The binder in this case covers a stretch of strands and adjoining loops on a BrnT family toxin from Actinomycetes, a surface where proline, aliphatic and aromatic side chains lie among charged and polar groups. It is a nanobody (VHH), numbered here sequentially along its chain, as is the target. All structures and binding outcomes below come from computation, not from measurement.

Target sequence: MGYEWAPSLLDKLAGIEAYEVRQVLEEKRPRLPRPAVGGDGVQVLTVWGRTRAGRRLIVVLRPTDNDLDWLIVGAREMTADQAAEYDRWEADRG

Starting nanobody: QVQLQESGGGLVQPGGSLRLSCAASGRTFNFFAASWFRQAPGKEREFVAVALFVPVPRFYADSVQGRFTVSRDDAKNTVYLQMNSLKPEDTAVYYCAIYGNRGSPKAAEYWGQGTQVTVSA

Here is the predicted structure of the unmutated complex.
Amino acid sequence: MGYEWAPSLLDKLAGIEAYEVRQVLEEKRPRLPRPAVGGDGVQVLTVWGRTRAGRRLIVVLRPTDNDLDWLIVGAREMTADQAAEYDRWEADRG
Amino acid sequence: QVQLQESGGGLVQPGGSLRLSCAASGRTFNFFAASWFRQAPGKEREFVAVALFVPVPRFYADSVQGRFTVSRDDAKNTVYLQMNSLKPEDTAVYYCAIYGNRGSPKAAEYWGQGTQVTVSA
């Protein structure tokens, strides 16, 4: 799978580094891909996961014209409620 | 109400292939995505594959990339998982889920009951 950065996104990632986003998307840790609808009504794929340091992020992907290539359009830390939901998912995996 | 029925599981030799089906029935509902998860006995449930349907991109777990393909037959309200080059480590109960267009990230999710896949010599 390939990933492209949305224009100017790296300038807008408040407190999140590009390498942290890549750690969620490309490293062999558990990930929870979740289809969703963005605030603009557009269908997206959210990827919930941890960085190497254990930081909980949600990365937002939009489709491209290529069926295996994704556009990275956002990344943020999980809120407290989202982190609790994600932690339950991690615990329920076993 | 949407009901999901998985099928196509079974016993297969290493290197073999299976095609799982997930048929949606009941109240008609426009869904925009489907996913597959799996869980082996004594192991963590894990993501396998997801498809968005418009446009048609796919996202796969690293362990199945290049071997598994998720697809859809809109006329039958059915999602498929084509599994090729199967390995013993693919042995698990496979679950499908479908997603309705109902906001983020708590879109309506409907889950099947699972179908067993066993890869053994």

At the outset, the binder's CDR1 lies over target Pro35 to Val37, its CDR2 reaches across to target Pro63 and Trp70, and its framework meets target Leu32, Pro33 and Arg93. Each step mutates the template, meaning the best design so far, and is judged against it.

The first step changes leucine 52 to phenylalanine and proline 57 to asparagine in CDR2, and alanine 107 to valine in CDR3. Predicted affinity is much higher. Phe52 keeps the leucine's contacts with target Pro35, Val44, Pro63 and Trp70 and extends to Gln43 and Leu45. Asn57 still rests against target Pro63 and Trp70, but its amide offers what proline cannot: hydrogen bonds to Trp70 and to the backbone of Thr64, Asn66, Asp67 and Asp69. Val107 settles on target Ala36 and Val37, where alanine only grazed Pro35, and binder Arg58 gains a salt bridge to target Asp67. The credit cannot be divided among the mutations, and all three enter the template.

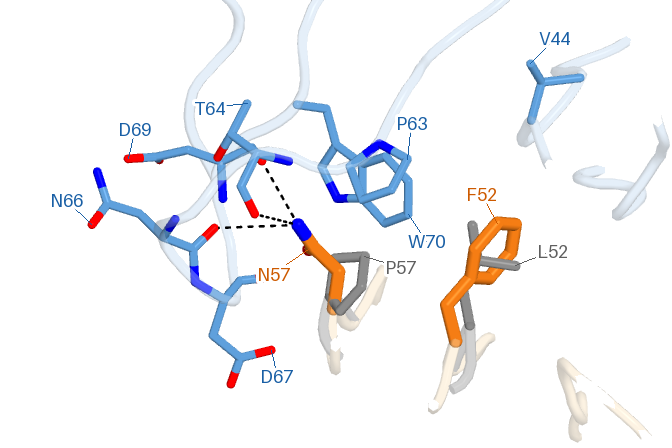
Proline 57 to asparagine and leucine 52 to phenylalanine near target Val44, Pro63, Asp67 and Trp70, with old side chains in gray, new ones in orange and target residues in blue. Throughout, dashed lines are the polar contacts of just the one model drawn; a bond that most other predictions lack is treated as absent in the text.

Next, asparagine 57 goes to methionine, and computed binding goes down. Methionine lies against target Pro63, Asp67, Asp69 and Trp70, but the asparagine's hydrogen bonds are all gone, and binder Tyr60 leaves target Leu68. The exposed backbone of this target loop seems to need a polar partner more than a nonpolar filling. Asn57 stays.

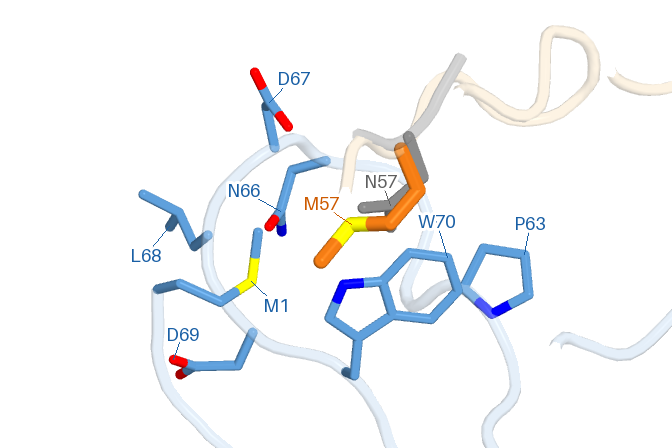
Asparagine 57 to methionine, with target Pro63, Asp67, Asp69 and Trp70.

Asparagine 57 to valine is then combined with tyrosine 99 to aspartate and serine 104 to alanine, both in CDR3. The variant is far inferior by the score. No reliable pose emerges, so only the old contacts can be read: Asn57 bonded to the target loop, Tyr99 lay on target Pro35, and Ser104 bonded to the backbone of target Gly38. The replacements remove polar groups at 57 and 104 and put a charge where a ring was, and any of these could be responsible.

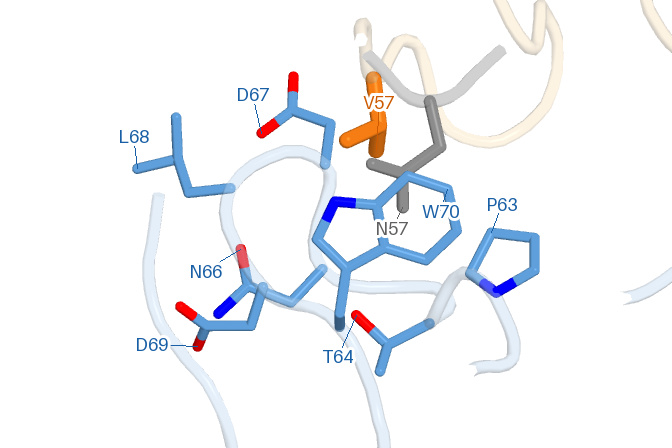
Asparagine 57 to valine, with the target loop from Pro63 to Trp70.

Changing valine 107 to leucine leaves predicted affinity essentially level. Both side chains sit against target Ala36 and Val37, so the extra carbon finds no new partner. The position appears to accept either aliphatic residue, and the template keeps valine.

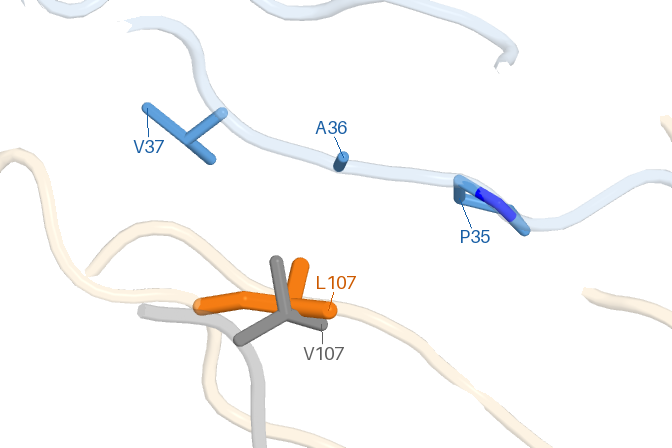
Valine 107 to leucine, with target Pro35, Ala36 and Val37.

Glutamate 109 to tyrosine, in CDR3, is predicted to diminish binding sharply. The glutamate makes only glancing contact with target Arg34, and the variant cannot be placed with confidence. A negative charge near that arginine may help, or the glutamate may support the shape of CDR3, but so light a contact does not explain so large a loss.

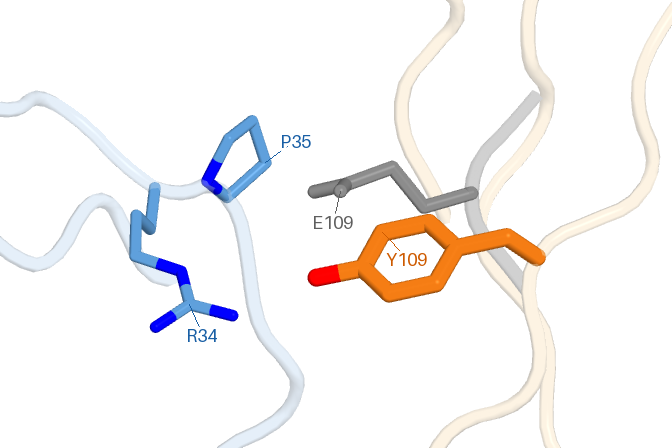
Glutamate 109 to tyrosine, with target Arg34 and Pro35.

With asparagine 57 to isoleucine, computed binding goes down. Isoleucine touches target Pro63 and Trp70 but forms none of the amide's hydrogen bonds. Neighboring binder Arg58 also loses its bonds to target Asp67 and Trp70, and new framework contacts with target Trp89, Asp92 and Arg93 do not make up the difference. Together with the methionine result, this suggests that the value of Asn57 lies in its hydrogen bonding.

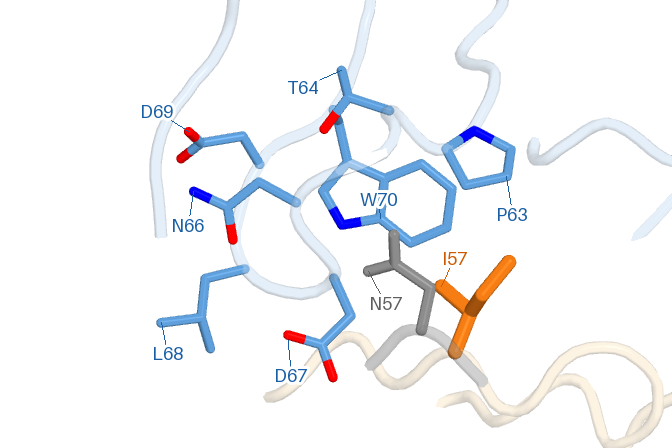
Asparagine 57 to isoleucine, with target Pro63, Asp67 and Trp70.

The next step takes phenylalanine 32 to isoleucine and alanine 33 to glycine in CDR1, along with tyrosine 99 to leucine. It is expected to reduce affinity greatly. In the template, all three residues touch target Pro35. Leu99 still does, but Ile32 retains only target Gln43, giving up Pro35 and Val37, and Gly33 has no lasting contact. The pose shifts, and binder Phe52 leaves the proline too. Thinning the cover over Pro35 is a plausible cause, though no single mutation can be blamed.

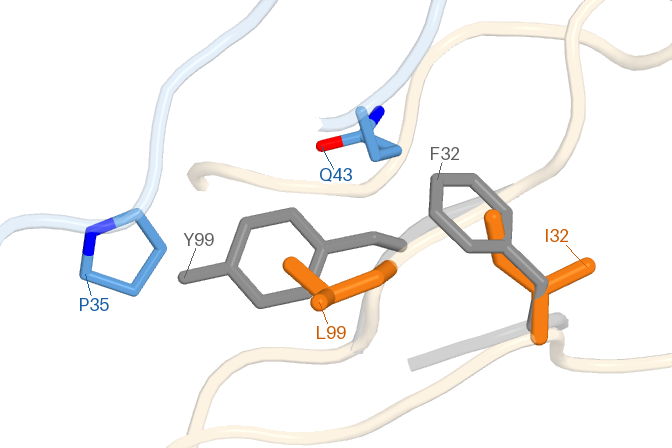
Phenylalanine 32 to isoleucine and tyrosine 99 to leucine near target Pro35 and Gln43, with the old binder laid onto the new pose.

On its own, phenylalanine 32 to leucine gives a lower predicted affinity. The ring spans target Pro35, Val37 and Gln43, whereas leucine reaches only Gln43, and the framework's added contacts with target Pro33 and Trp89 do not compensate. Hydrophobic character alone seems insufficient here without the length and flat face of the ring.

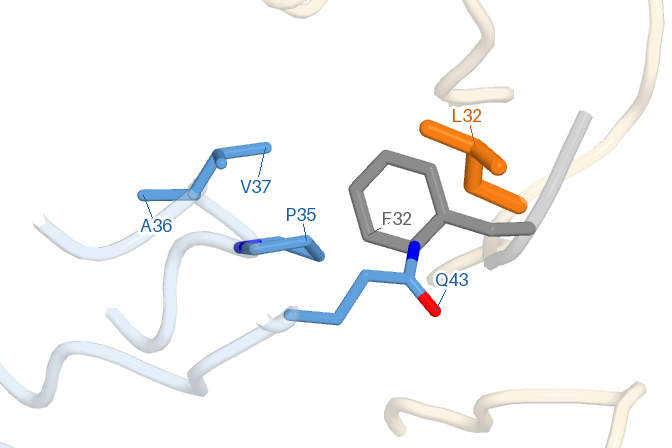
Phenylalanine 32 to leucine, with target Pro35, Val37 and Gln43.

Phenylalanine 52 to glutamine and phenylalanine 59 to tryptophan in CDR2 come together with lysine 106 to isoleucine in CDR3. Computed binding goes down steeply. Gln52 trades the ring's broad packing for a hydrogen bond to the backbone of target Val44. Trp59 stays in much the same site, adding target Arg31 and Val47, releasing Leu61 and hydrogen bonding to Tyr3. Ile106 loses the lysine's faint touch on target Val37. The lost packing at 52 is the likeliest cause, but the tryptophan is not tested separately.

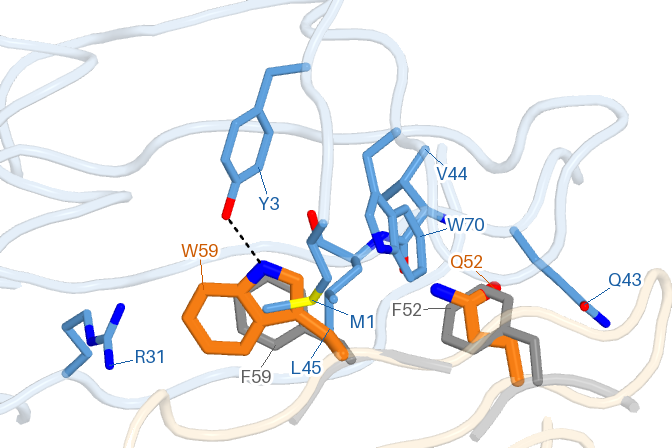
Phenylalanine 59 to tryptophan and phenylalanine 52 to glutamine, with target Tyr3, Arg31, Val44, Leu45 and Trp70.

Within CDR3, tyrosine 99 goes to methionine, serine 104 to asparagine and glutamate 109 to arginine. By the score, the result is far inferior, and it has no dependable pose. The step removes a ring from target Pro35, alters the side chain that bonds to target Gly38, and reverses the charge near target Arg34. Repulsion between arginines is conceivable, but the effects cannot be separated.

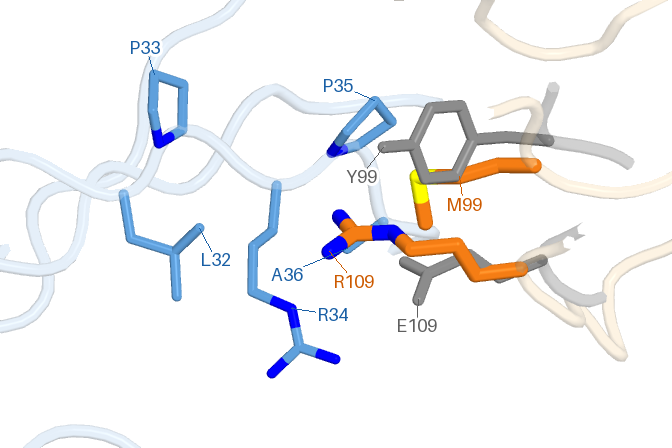
Tyrosine 99 to methionine and glutamate 109 to arginine near target Arg34 and Pro35, with the variant laid onto the earlier design's pose.

Phenylalanine 32 to threonine is predicted to diminish binding severely. The short, polar side chain only brushes target Gln43 and misses Pro35 and Val37. The binder shifts, with its Ala33 moving from target Pro35 to Gln43 and its Phe37 leaving target Leu32. The ring at 32 thus appears to help hold the whole binder in register.

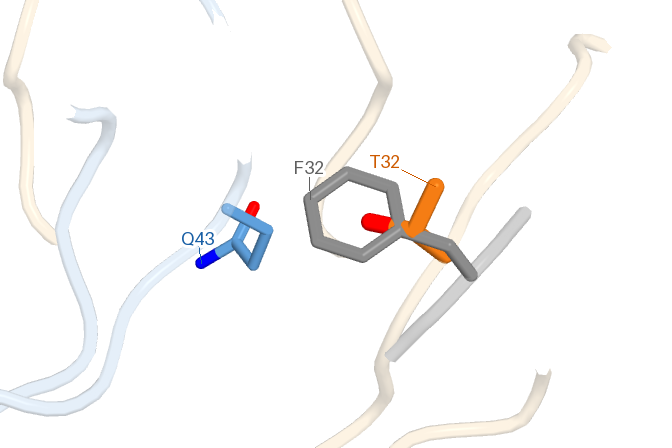
Phenylalanine 32 to threonine near target Gln43, with the old binder laid onto the new pose.

Proline 105 to asparagine, in CDR3, is expected to enhance affinity. The proline scarcely meets target Val37, while Asn105 forms a backbone-to-backbone hydrogen bond with target Gly38 and also bonds to the backbone of Gly39. Replacing proline frees a backbone NH and relaxes the loop, which may let it fit this glycine-rich turn. Binder Asn101 gains a bond to the backbone of target Gly41, and binder Pro55 picks up target Asp65. Although binder Glu44 leaves target Arg93 and approaches the like charge of Asp92, the balance is favorable, and Asn105 joins the template.

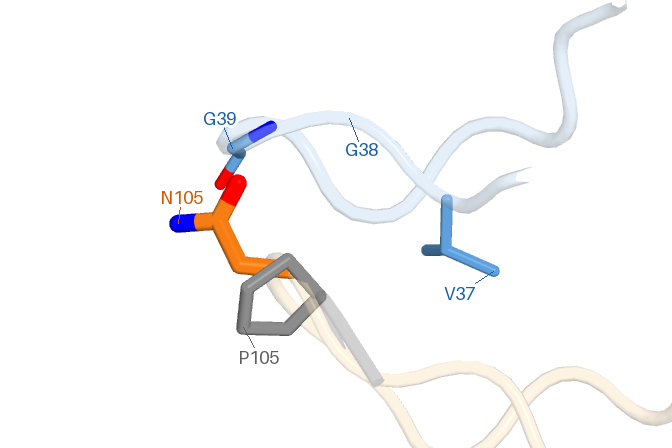
Proline 105 to asparagine, with target Val37, Gly38 and Gly39.

On this template, arginine 58 goes to lysine in CDR2, with asparagine 101 to threonine and serine 104 to proline in CDR3. Predicted affinity is much lower. Lys58 keeps backbone hydrogen bonds to target Asp67 and Trp70 but, despite its charge, not the salt bridge to Asp67. Thr101 loses the bond to target Gly41 and only skims Val37 and Gln43, and Pro104 gives up the serine's bond to target Gly39. Polar contacts weaken at both target loops, and the cost may be shared.

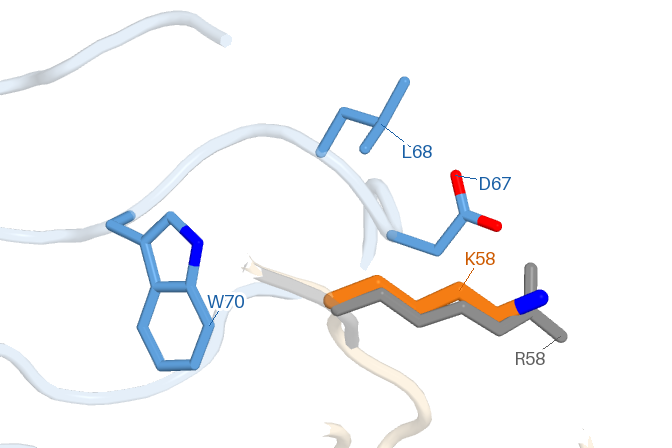
Arginine 58 to lysine, with target Asp67, Leu68 and Trp70.

When valine 50 in CDR2 is changed to tyrosine, computed binding goes down markedly. Valine touches only target Leu45, whereas tyrosine adds Pro33 and Pro35 and hydrogen bonds to the Pro33 backbone. Yet binder Ala33 and Phe52 lose target Pro35, and binder Phe37 loses target Leu32. The large ring probably wedges the surfaces apart, making its own contacts at the expense of its neighbors'.

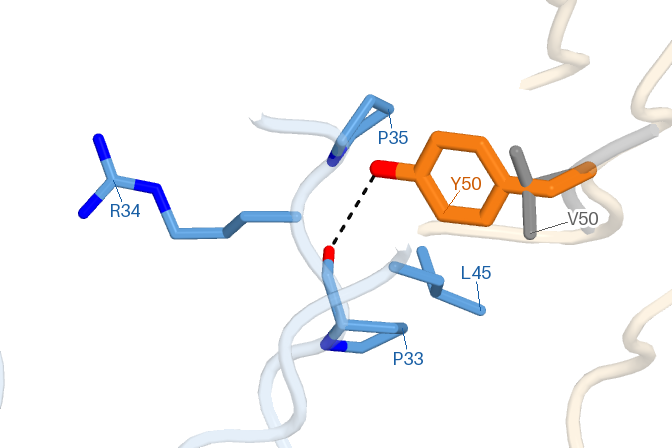
Valine 50 to tyrosine, with target Pro33, Pro35 and Leu45.

Phenylalanine 32 to leucine is tried again, now with Asn105 present, and proves far inferior by the score. Leucine once more holds target Gln43 while letting go of Pro35 and Val37, and binder Pro55 slips off target Pro63. The added CDR3 hydrogen bonds of this template evidently do not make the ring dispensable.

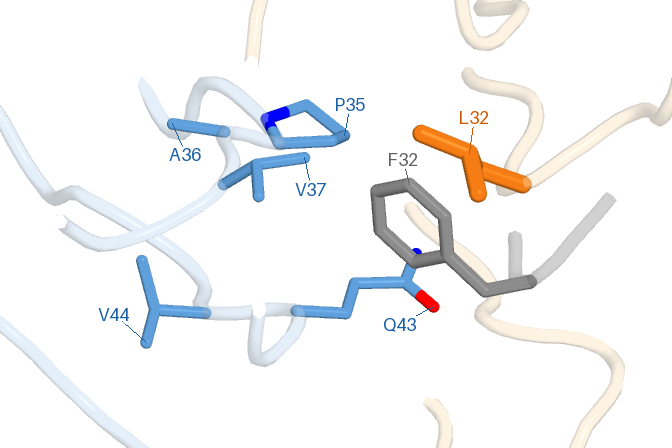
Phenylalanine 32 to leucine, with target Pro35, Val37, Gln43 and Val44.

Proline 55 to serine, in CDR2, is expected to reduce affinity substantially. Serine stays on target Pro63 but loses Asp65. Nearby, binder Phe52 comes off target Pro63, and binder Asn57 loses hydrogen bonds to target Trp70 and the Leu68 backbone. The proline's rigidity may hold CDR2 in the shape those neighbors need.

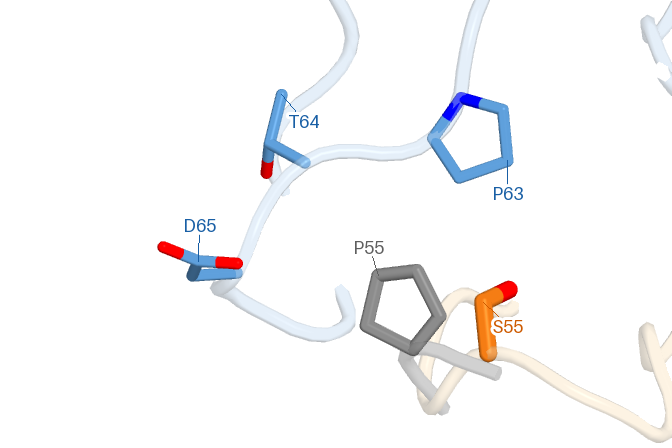
Proline 55 to serine, with target Pro63, Thr64 and Asp65.

Another step joins arginine 58 to leucine, tyrosine 99 to isoleucine and asparagine 105 to glutamate. It is predicted to diminish binding strongly. Leu58 makes neither the salt bridge to target Asp67 nor the arginine's backbone bonds, and Glu105 loses the bonds to target Gly38 and Gly39. Ile99 touches target Pro35 and Val37, but binder Phe32 leaves both. With so much disturbed, the loss cannot be assigned to one position.

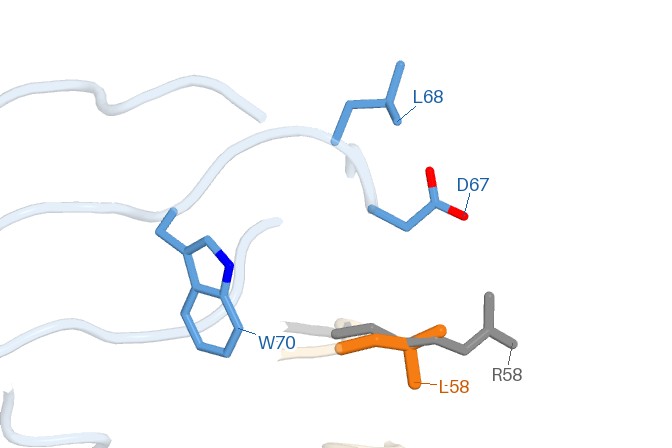
Arginine 58 to leucine, with target Asp67, Leu68 and Trp70.

Phenylalanine 32 to tyrosine, phenylalanine 59 to asparagine and serine 104 to asparagine together give a far lower predicted affinity. The binder adopts a different pose. Phe59 had filled a broad target site including Tyr3, Pro33, Leu45, Val47, Leu61 and Trp70, but Asn59 meets only Pro30. Tyr32 moves into part of the vacated site, and Asn104 has no stable partner. This suggests that the site draws an aromatic ring, but says little about tyrosine at 32 in the original pose.

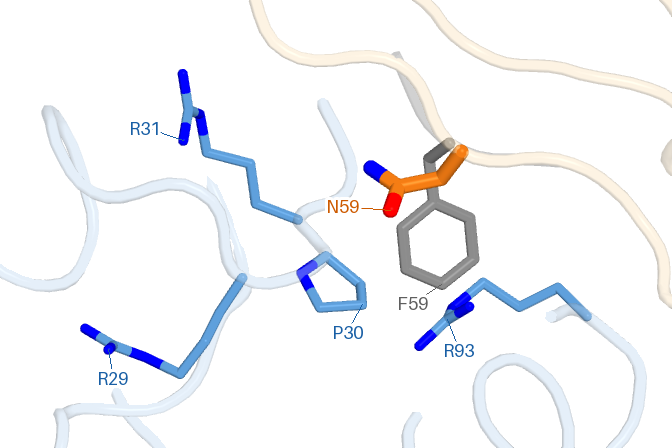
Phenylalanine 59 to asparagine near target Pro30 and Arg31, with the old binder laid onto the new pose.

With valine 50 to lysine, computed binding goes down drastically, and no trustworthy pose is found. Valine sits against target Leu45, where a long, charged side chain would probably be crowded and cut off from water. As with tyrosine, the result points to a tight space suited to a small nonpolar residue.

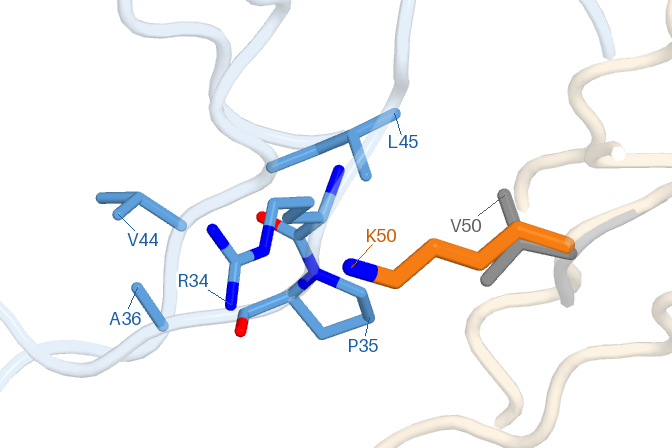
Valine 50 to lysine near target Pro35, Val44 and Leu45, with the variant laid onto the earlier design's pose.

The best design overall carries leucine 52 to phenylalanine, proline 57 to asparagine, proline 105 to asparagine and alanine 107 to valine. It is far superior to the start by the score, and its interface is predicted with confidence.

Final nanobody: QVQLQESGGGLVQPGGSLRLSCAASGRTFNFFAASWFRQAPGKEREFVAVAFFVPVNRFYADSVQGRFTVSRDDAKNTVYLQMNSLKPEDTAVYYCAIYGNRGSNKVAEYWGQGTQVTVSA

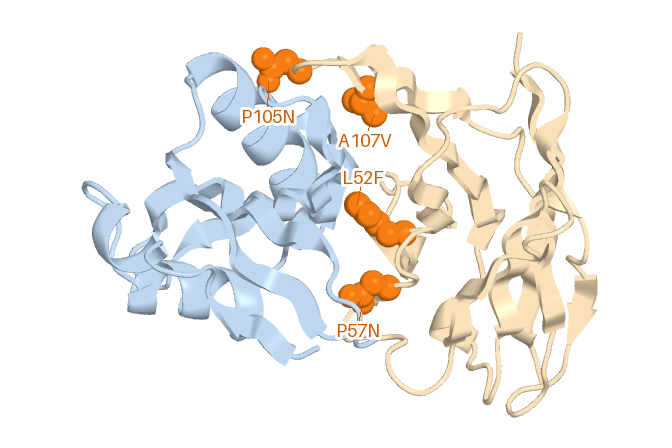
The whole final complex, with the target in pale blue, the binder in pale orange and the side chains that differ from the start as orange spheres.

For this target, the predictions favor an aromatic center flanked by hydrogen bonds to loop backbone. Binder Phe32 covers target Pro35 and Val37, Phe52 stretches from Pro35 to Trp70, and Phe59 fills the site around Tyr3, Leu45 and Leu61, with Tyr99 also on Pro35. Of these, only position 32 is tested alone. Among the rings, position 50 is best kept small and nonpolar, while 107 takes valine or leucine.

On one flank, the predictions favor asparagine at binder position 57 for the target loop from Thr64 to Trp70, with proline at 55 and, less certainly, arginine at 58 for target Asp67. On the other, they favor asparagine at 105, alongside Asn101 and Ser104, for the turn from target Gly38 to Gly41. Glutamate at 109 is worth keeping, although its role is unclear. They argue against smaller side chains at 32, nonpolar ones at 57, bulk or charge at 50, and any mutation that gains contacts for itself while pulling its neighbors off the target.